Scientist: The target is an SRPBCC domain-containing protein from Bacteroidota: MKSYSQSVKIYGSNEAIFKALTLRIDKWWGEVNHPITGPETVFRVSFGEAYWGFKVIDFTPNIRITWECIESNQVHAGLKGIKEEWLGTKLHWNILEEDDSVSRVDFLHEGLVPAFNCYDVCSSAWDFFITDSLKSYVEEGIGKPEK
The starting minibinder is: NLEEERRRVLSRFFGAARQGLGPEAAEAIREQKELIKRDPELRRRAVNIIEAFYPGASEEARRILREVLEELEALQ

In silico complex, binder last:
Amino acid sequence: MKSYSQSVKIYGSNEAIFKALTLRIDKWWGEVNHPITGPETVFRVSFGEAYWGFKVIDFTPNIRITWECIESNQVHAGLKGIKEEWLGTKLHWNILEEDDSVSRVDFLHEGLVPAFNCYDVCSSAWDFFITDSLKSYVEEGIGKPEK
Amino acid sequence: NLEEERRRVLSRFFGAARQGLGPEAAEAIREQKELIKRDPELRRRAVNIIEAFYPGASEEARRILREVLEELEALQ
Repeated sequence: MKSYSQSVKIYGSNEAIFKALTLRIDKWWGEVNHPITGPETVFRVSFGEAYWGFKVIDFTPNIRITWECIESNQVHAGLKGIKEEWLGTKLHWNILEEDDSVSRVDFLHEGLVPAFNCYDVCSSAWDFFITDSLKSYVEEGIGKPEK
Repeated sequence: NLEEERRRVLSRFFGAARQGLGPEAAEAIREQKELIKRDPELRRRAVNIIEAFYPGASEEARRILREVLEELEALQ
């Protein structure tokens, strides 16, 4: 089974994208308890009662960052058996600058596979948050995070 | 190409559904009826997303999501 992946072209610099993935996660994805400040940062992203805790395990400014899921409390009212499915998975963000002010973000959610009960929801959620919310935030300053 | 189109449809549906805009989510599915007819995987994933949201949705949103489910069953 292949892990979820996505690739998106964003009209923005690698610096703007890296800031979105570290300092401004709440502008395109979910509420955070504090920003990522460097390697080994531990932070939590929340969606109402649902939340995930992460540890930054690769921090290469403007090029790549990896979040390891160390805490998982996933909640969707209509799904069962999803609470801890993200635990131990890794979220790899790679930023490739293709031109002045044009970049490509390659995302791999290592361990998020179709066998997960959450996969259909999580994969569609990632498609939305990456190709719509993150892209719109970096390009236009308008993200679509969960409130 | 087909998987790319599936993902676009499902991404739009997810975005609309989580914003509490059941009618917009329904329209996203309805606009793609011919693709859904030919694509059992798109249908399966759409049903799964609806079922995940349904218990927590407002009564208005639930009514619309039931209509979408009925339409998806009719396309089998």
Where do they meet?

Colleague: Mainly along the target's helical stretch from Asp120 to Phe129. The binder's first helix sets Arg7 against Asp127, Phe14 against Phe128 and Phe129, and Arg18 against Glu146. Its third helix surrounds Asp120 with Arg44, Arg45 and Asn48, and reaches the target's Ala77–Leu79 loop. All structures and binding outcomes here come from computation, not measurement.

Scientist: What does A52Y do?

Colleague: Predicted affinity decreases. The binder's Ala52 lies against the target's Leu79 and makes a backbone hydrogen bond with Gly78. Tyrosine trades both for contacts with His76 and Val121, which suggests its bulk disturbs the fit to this loop.

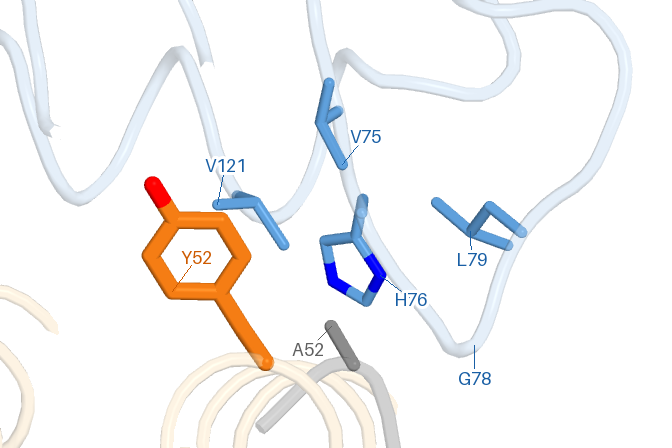
A52Y near the target's His76, Gly78, Leu79 and Val121, with the old side chain gray, the new one orange and target residues blue. These views use one predicted model apiece and draw its polar contacts as dashes; the text counts only contacts that most of the models share.

Scientist: And R7K, in the first helix?

Colleague: Predicted affinity falls sharply. Arg7 forms a salt bridge with the target's Asp127 and hydrogen bonds with Tyr4 and the Ser5 backbone. Lysine still touches Asp127 but makes none of those bonds. Charge alone seems insufficient without arginine's branched, multi-donor tip.

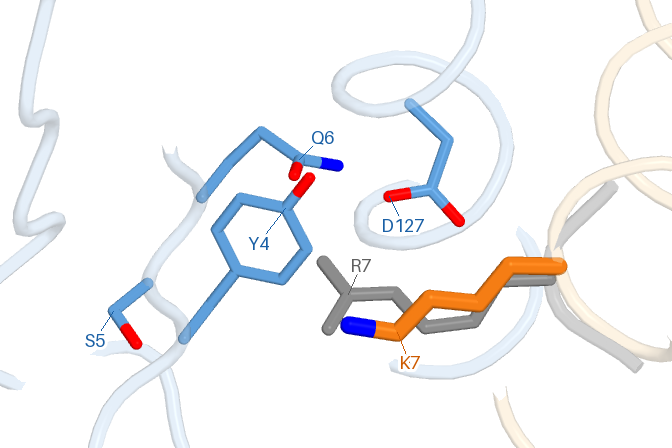
R7K beside the target's Tyr4, Ser5 and Asp127.

Scientist: How about L10E/R18L?

Colleague: It brings a large decrease in predicted affinity. Leu10 only grazes the target's Ser124, while glutamate puts negative charge near Asp127. Leu18 keeps arginine's packing against Phe128 and Phe129 but loses the Glu146 salt bridge and the bonds to the Lys144 and Pro145 backbone. Either mutation could be responsible.

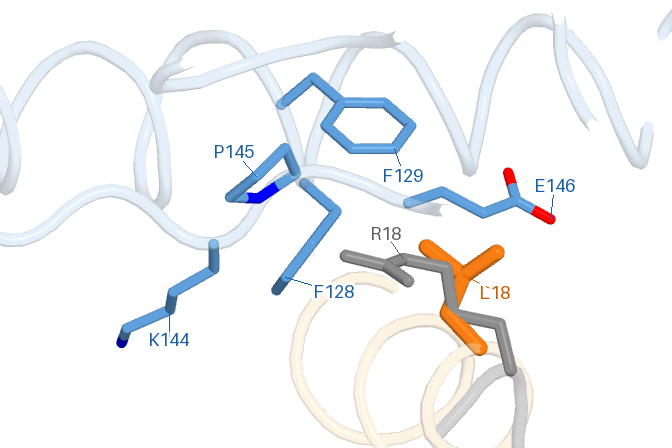
R18L among the target's Phe128, Phe129 and Glu146.

Scientist: What happens with G15A/N48E?

Colleague: Predicted affinity drops steeply. Ala15 adds contact with the target's Phe128, but Glu48 replaces asparagine's hydrogen bond to Asp120 with a like charge. Repulsion is plausible, though the two mutations aren't separated.

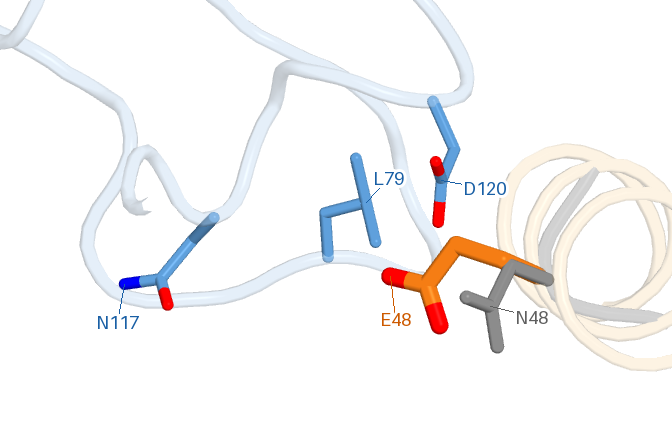
N48E near the target's Asn117 and Asp120.

Scientist: And L10H/I49S?

Colleague: Predicted affinity decreases greatly, and the variant cannot be placed reliably on the target. The parent's Leu10 and Ile49 only brush the target around Ser124. These hydrophobic residues might support the binder's helices, but the contacts don't settle that.

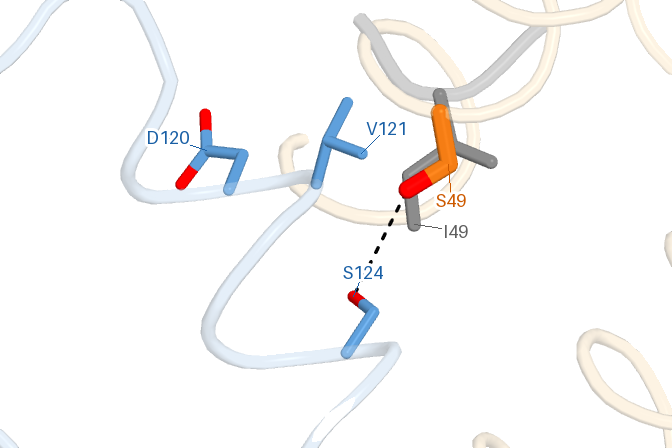
I49S with the target's Asp120, Val121 and Ser124.

Scientist: What about R45N?

Colleague: The loss of predicted affinity is large. Asparagine touches the target's Asp120 as arginine does, while the binder's Ala52 loses its bond to Gly78. Removing positive charge beside an aspartate may matter, although the parent shows no salt bridge from this position.

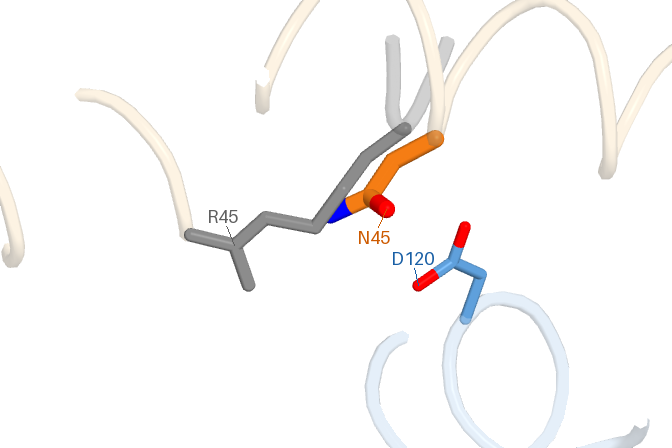
R45N next to the target's Asp120.

Scientist: How does F14Y fare?

Colleague: Predicted affinity increases, and this variant becomes the parent. Tyrosine keeps phenylalanine's contacts with the target's Ser124, Ala125, Phe128 and Phe129. Elsewhere, the binder's Arg45 gains a salt bridge to Asp120 and a hydrogen bond to Ser123, though both also appear in some weaker variants. The hydroxyl has no evident partner, so the gain is not fully explained.

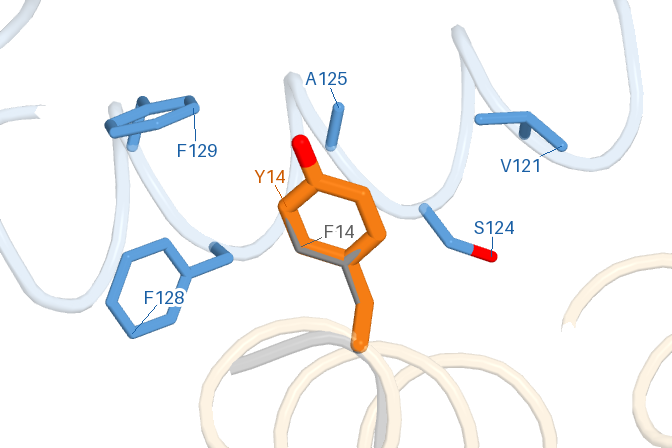
F14Y against the target's Ser124, Ala125, Phe128 and Phe129.

Scientist: From that parent, what does R45L/E51Q do?

Colleague: It decreases predicted affinity. Leu45 still touches the target's Asp120 but can form neither the salt bridge nor the Ser123 hydrogen bond. Position 51 skims Gly78 either way, so position 45 is the likelier cause.

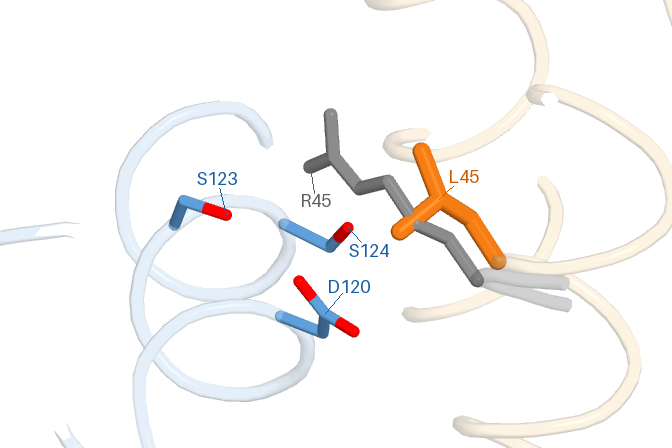
R45L near the target's Asp120 and Ser123.

Scientist: And N48Y?

Colleague: Predicted affinity goes down. Tyrosine reaches the target's Leu79, Val121 and Asn117 backbone, but gives up the hydrogen bond to Asp120. The binder's Arg45 also loses hold of Asp120 and Ser123. The added packing apparently fails to pay for that disrupted polar network.

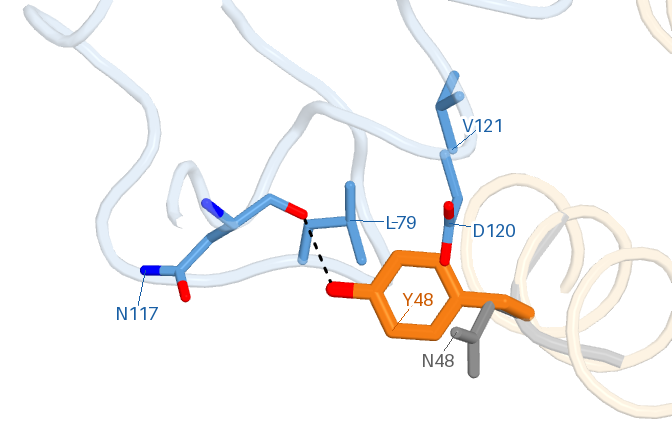
N48Y among the target's Leu79, Asn117, Asp120 and Val121.

Scientist: What comes of L10G/N48S?

Colleague: A large drop in predicted affinity. Ser48 preserves the hydrogen bond to the target's Asp120, though the binder's Arg45 loses its salt bridge and Ser123 bond. Gly10, like leucine, hardly meets Ser124, but glycine could destabilize the first helix.

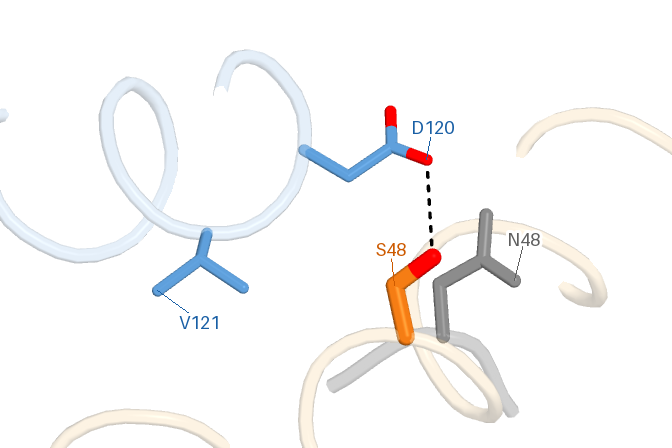
N48S by the target's Asp120 and Val121.

Scientist: How about R44K/I49K?

Colleague: Predicted affinity falls a long way, with no trustworthy binding pose. The variant alters Arg44, which forms a salt bridge with the target's Asp120, and puts a charge in place of hydrophobic Ile49. Without a pose, their effects cannot be traced.

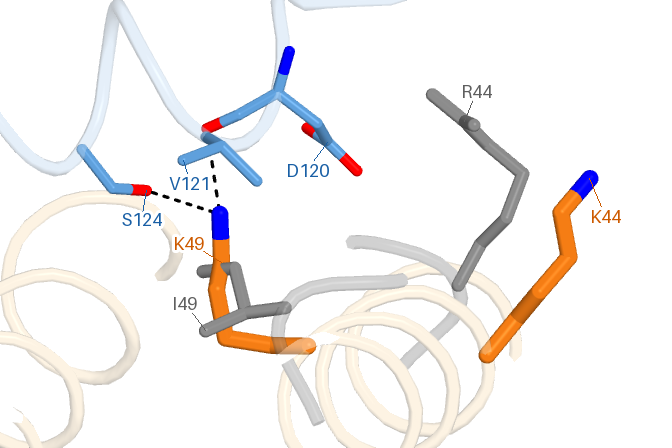
R44K/I49K with the target's Asp120, Val121 and Ser124.

Scientist: And L10Y/R45K?

Colleague: Predicted affinity decreases substantially. Tyr10 makes fuller contact with the target's Ser124, while the binder's Ser11 loses its bond to the Phe128 backbone. Lys45 keeps the Ser123 bond but not the Asp120 salt bridge. The ring may shift the first helix, though either mutation could contribute.

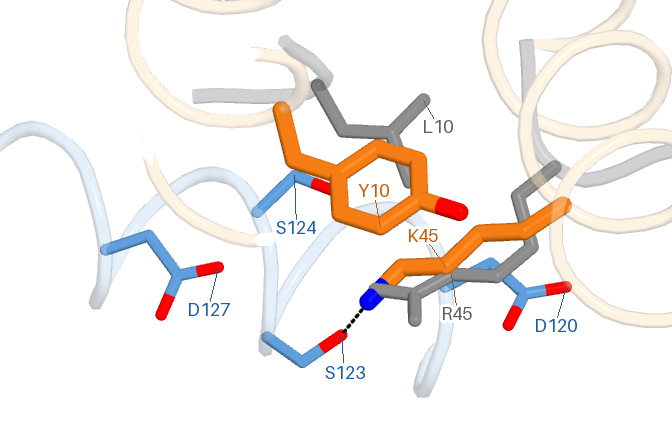
L10Y/R45K near the target's Asp120, Ser123, Ser124 and Asp127.

Scientist: What does R7Q/A52S give?

Colleague: Much lower predicted affinity. Ser52 retains the contacts with the target's Gly78 and Leu79 and adds His76. Gln7 loses the Asp127 salt bridge and the bonds to Tyr4 and Ser5, echoing R7K, so I suspect position 7. The binder's Arg45 also loses its polar bonds.

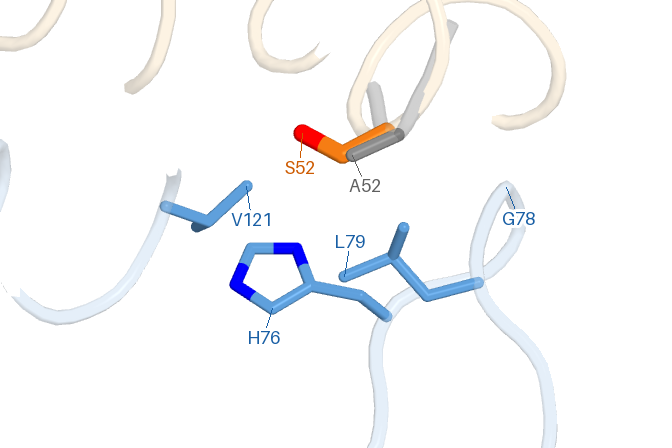
A52S at the target's His76, Gly78 and Leu79.

Scientist: And R18D/G56Y?

Colleague: Predicted affinity decreases. Asp18 turns the salt bridge with the target's Glu146 into a meeting of like charges. Tyr56 only skims the loop around His76, and the binder's Ala52 loses Gly78 and Leu79. New bonds from the binder's Gln19 to the Lys144 and Pro145 backbone apparently don't compensate.

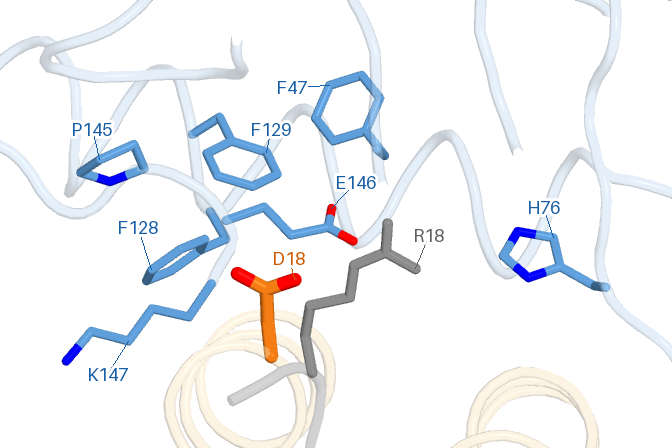
R18D near the target's Phe128, Phe129 and Glu146.

Scientist: What about G22M/R45K?

Colleague: Predicted affinity rises, making this the new parent. Lys45 keeps the salt bridge to the target's Asp120 but drops the Ser123 bond, and the binder's Tyr14 loses Phe129. Position 22, in the second helix, has no lasting target contact before or after. Methionine might stabilize that helix, but the contacts don't explain the gain, and neither mutation can take sole credit. It does suggest that Tyr10 is the trouble in L10Y/R45K.

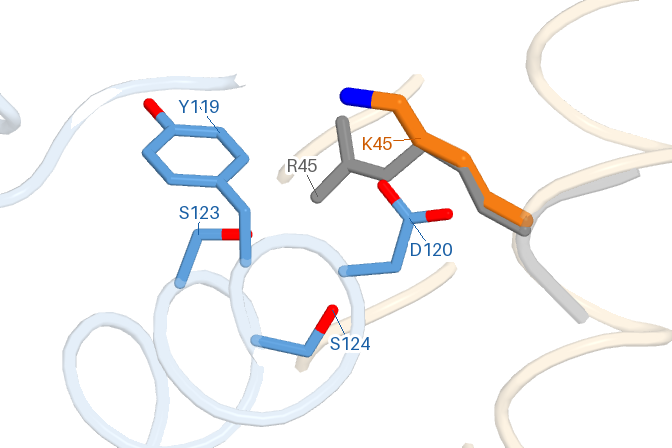
R45K beside the target's Asp120 and Ser123.

Scientist: And Q19R/N48S?

Colleague: Predicted affinity is essentially unchanged, so the parent stays. Arg19 makes more contact with the target's Lys144 than glutamine does, but brings like charges together. Ser48 keeps the Asp120 hydrogen bond, while the binder's Lys45 loses its salt bridge. Serine seems tolerable here, which points toward Gly10 in L10G/N48S.

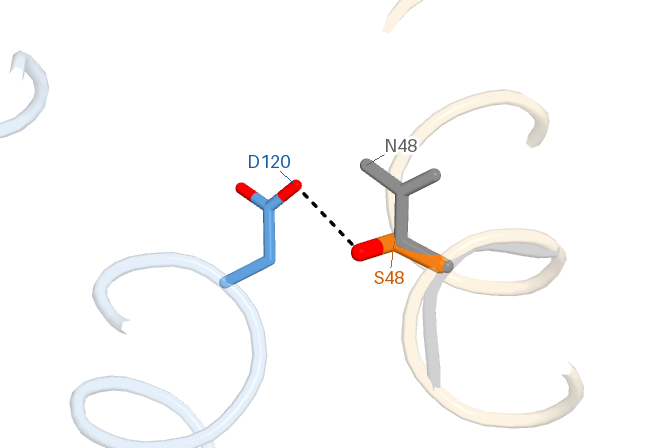
N48S next to the target's Asp120.

Scientist: Which design is best overall?

Colleague: The one carrying F14Y/G22M/R45K, with a confidently modelled interface and far higher predicted affinity than the start: NLEEERRRVLSRFYGAARQGLMPEAAEAIREQKELIKRDPELRRKAVNIIEAFYPGASEEARRILREVLEELEALQ

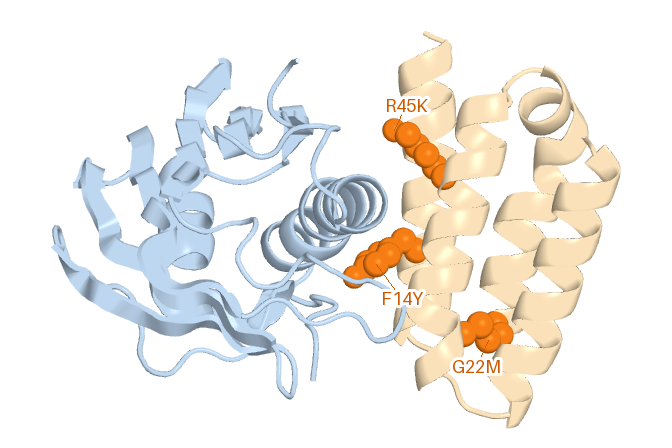
The final complex, with the target pale blue, the binder pale orange and side chains that differ from the start as orange spheres.

Scientist: So what does this target want from a binder?

Colleague: The predictions favor positive charges facing its acidic residues: arginine at binder position 7 for Asp127, arginine at 18 for Glu146, and Arg44 with lysine or arginine at 45 for Asp120. They favor a compact, neutral hydrogen bonder at 48, tyrosine at 14 against Ala125 and Phe128, and a small residue at 52 beside Gly78 and Leu79. Ser11 and Pro55 also contact the target but are never varied. Leu10, Ile49 and Met22 look worth keeping, though that evidence comes only from paired mutations. Avoid acidic side chains near the target's carboxylates, and bulky rings at 48 or 52 that trade hydrogen bonds for packing.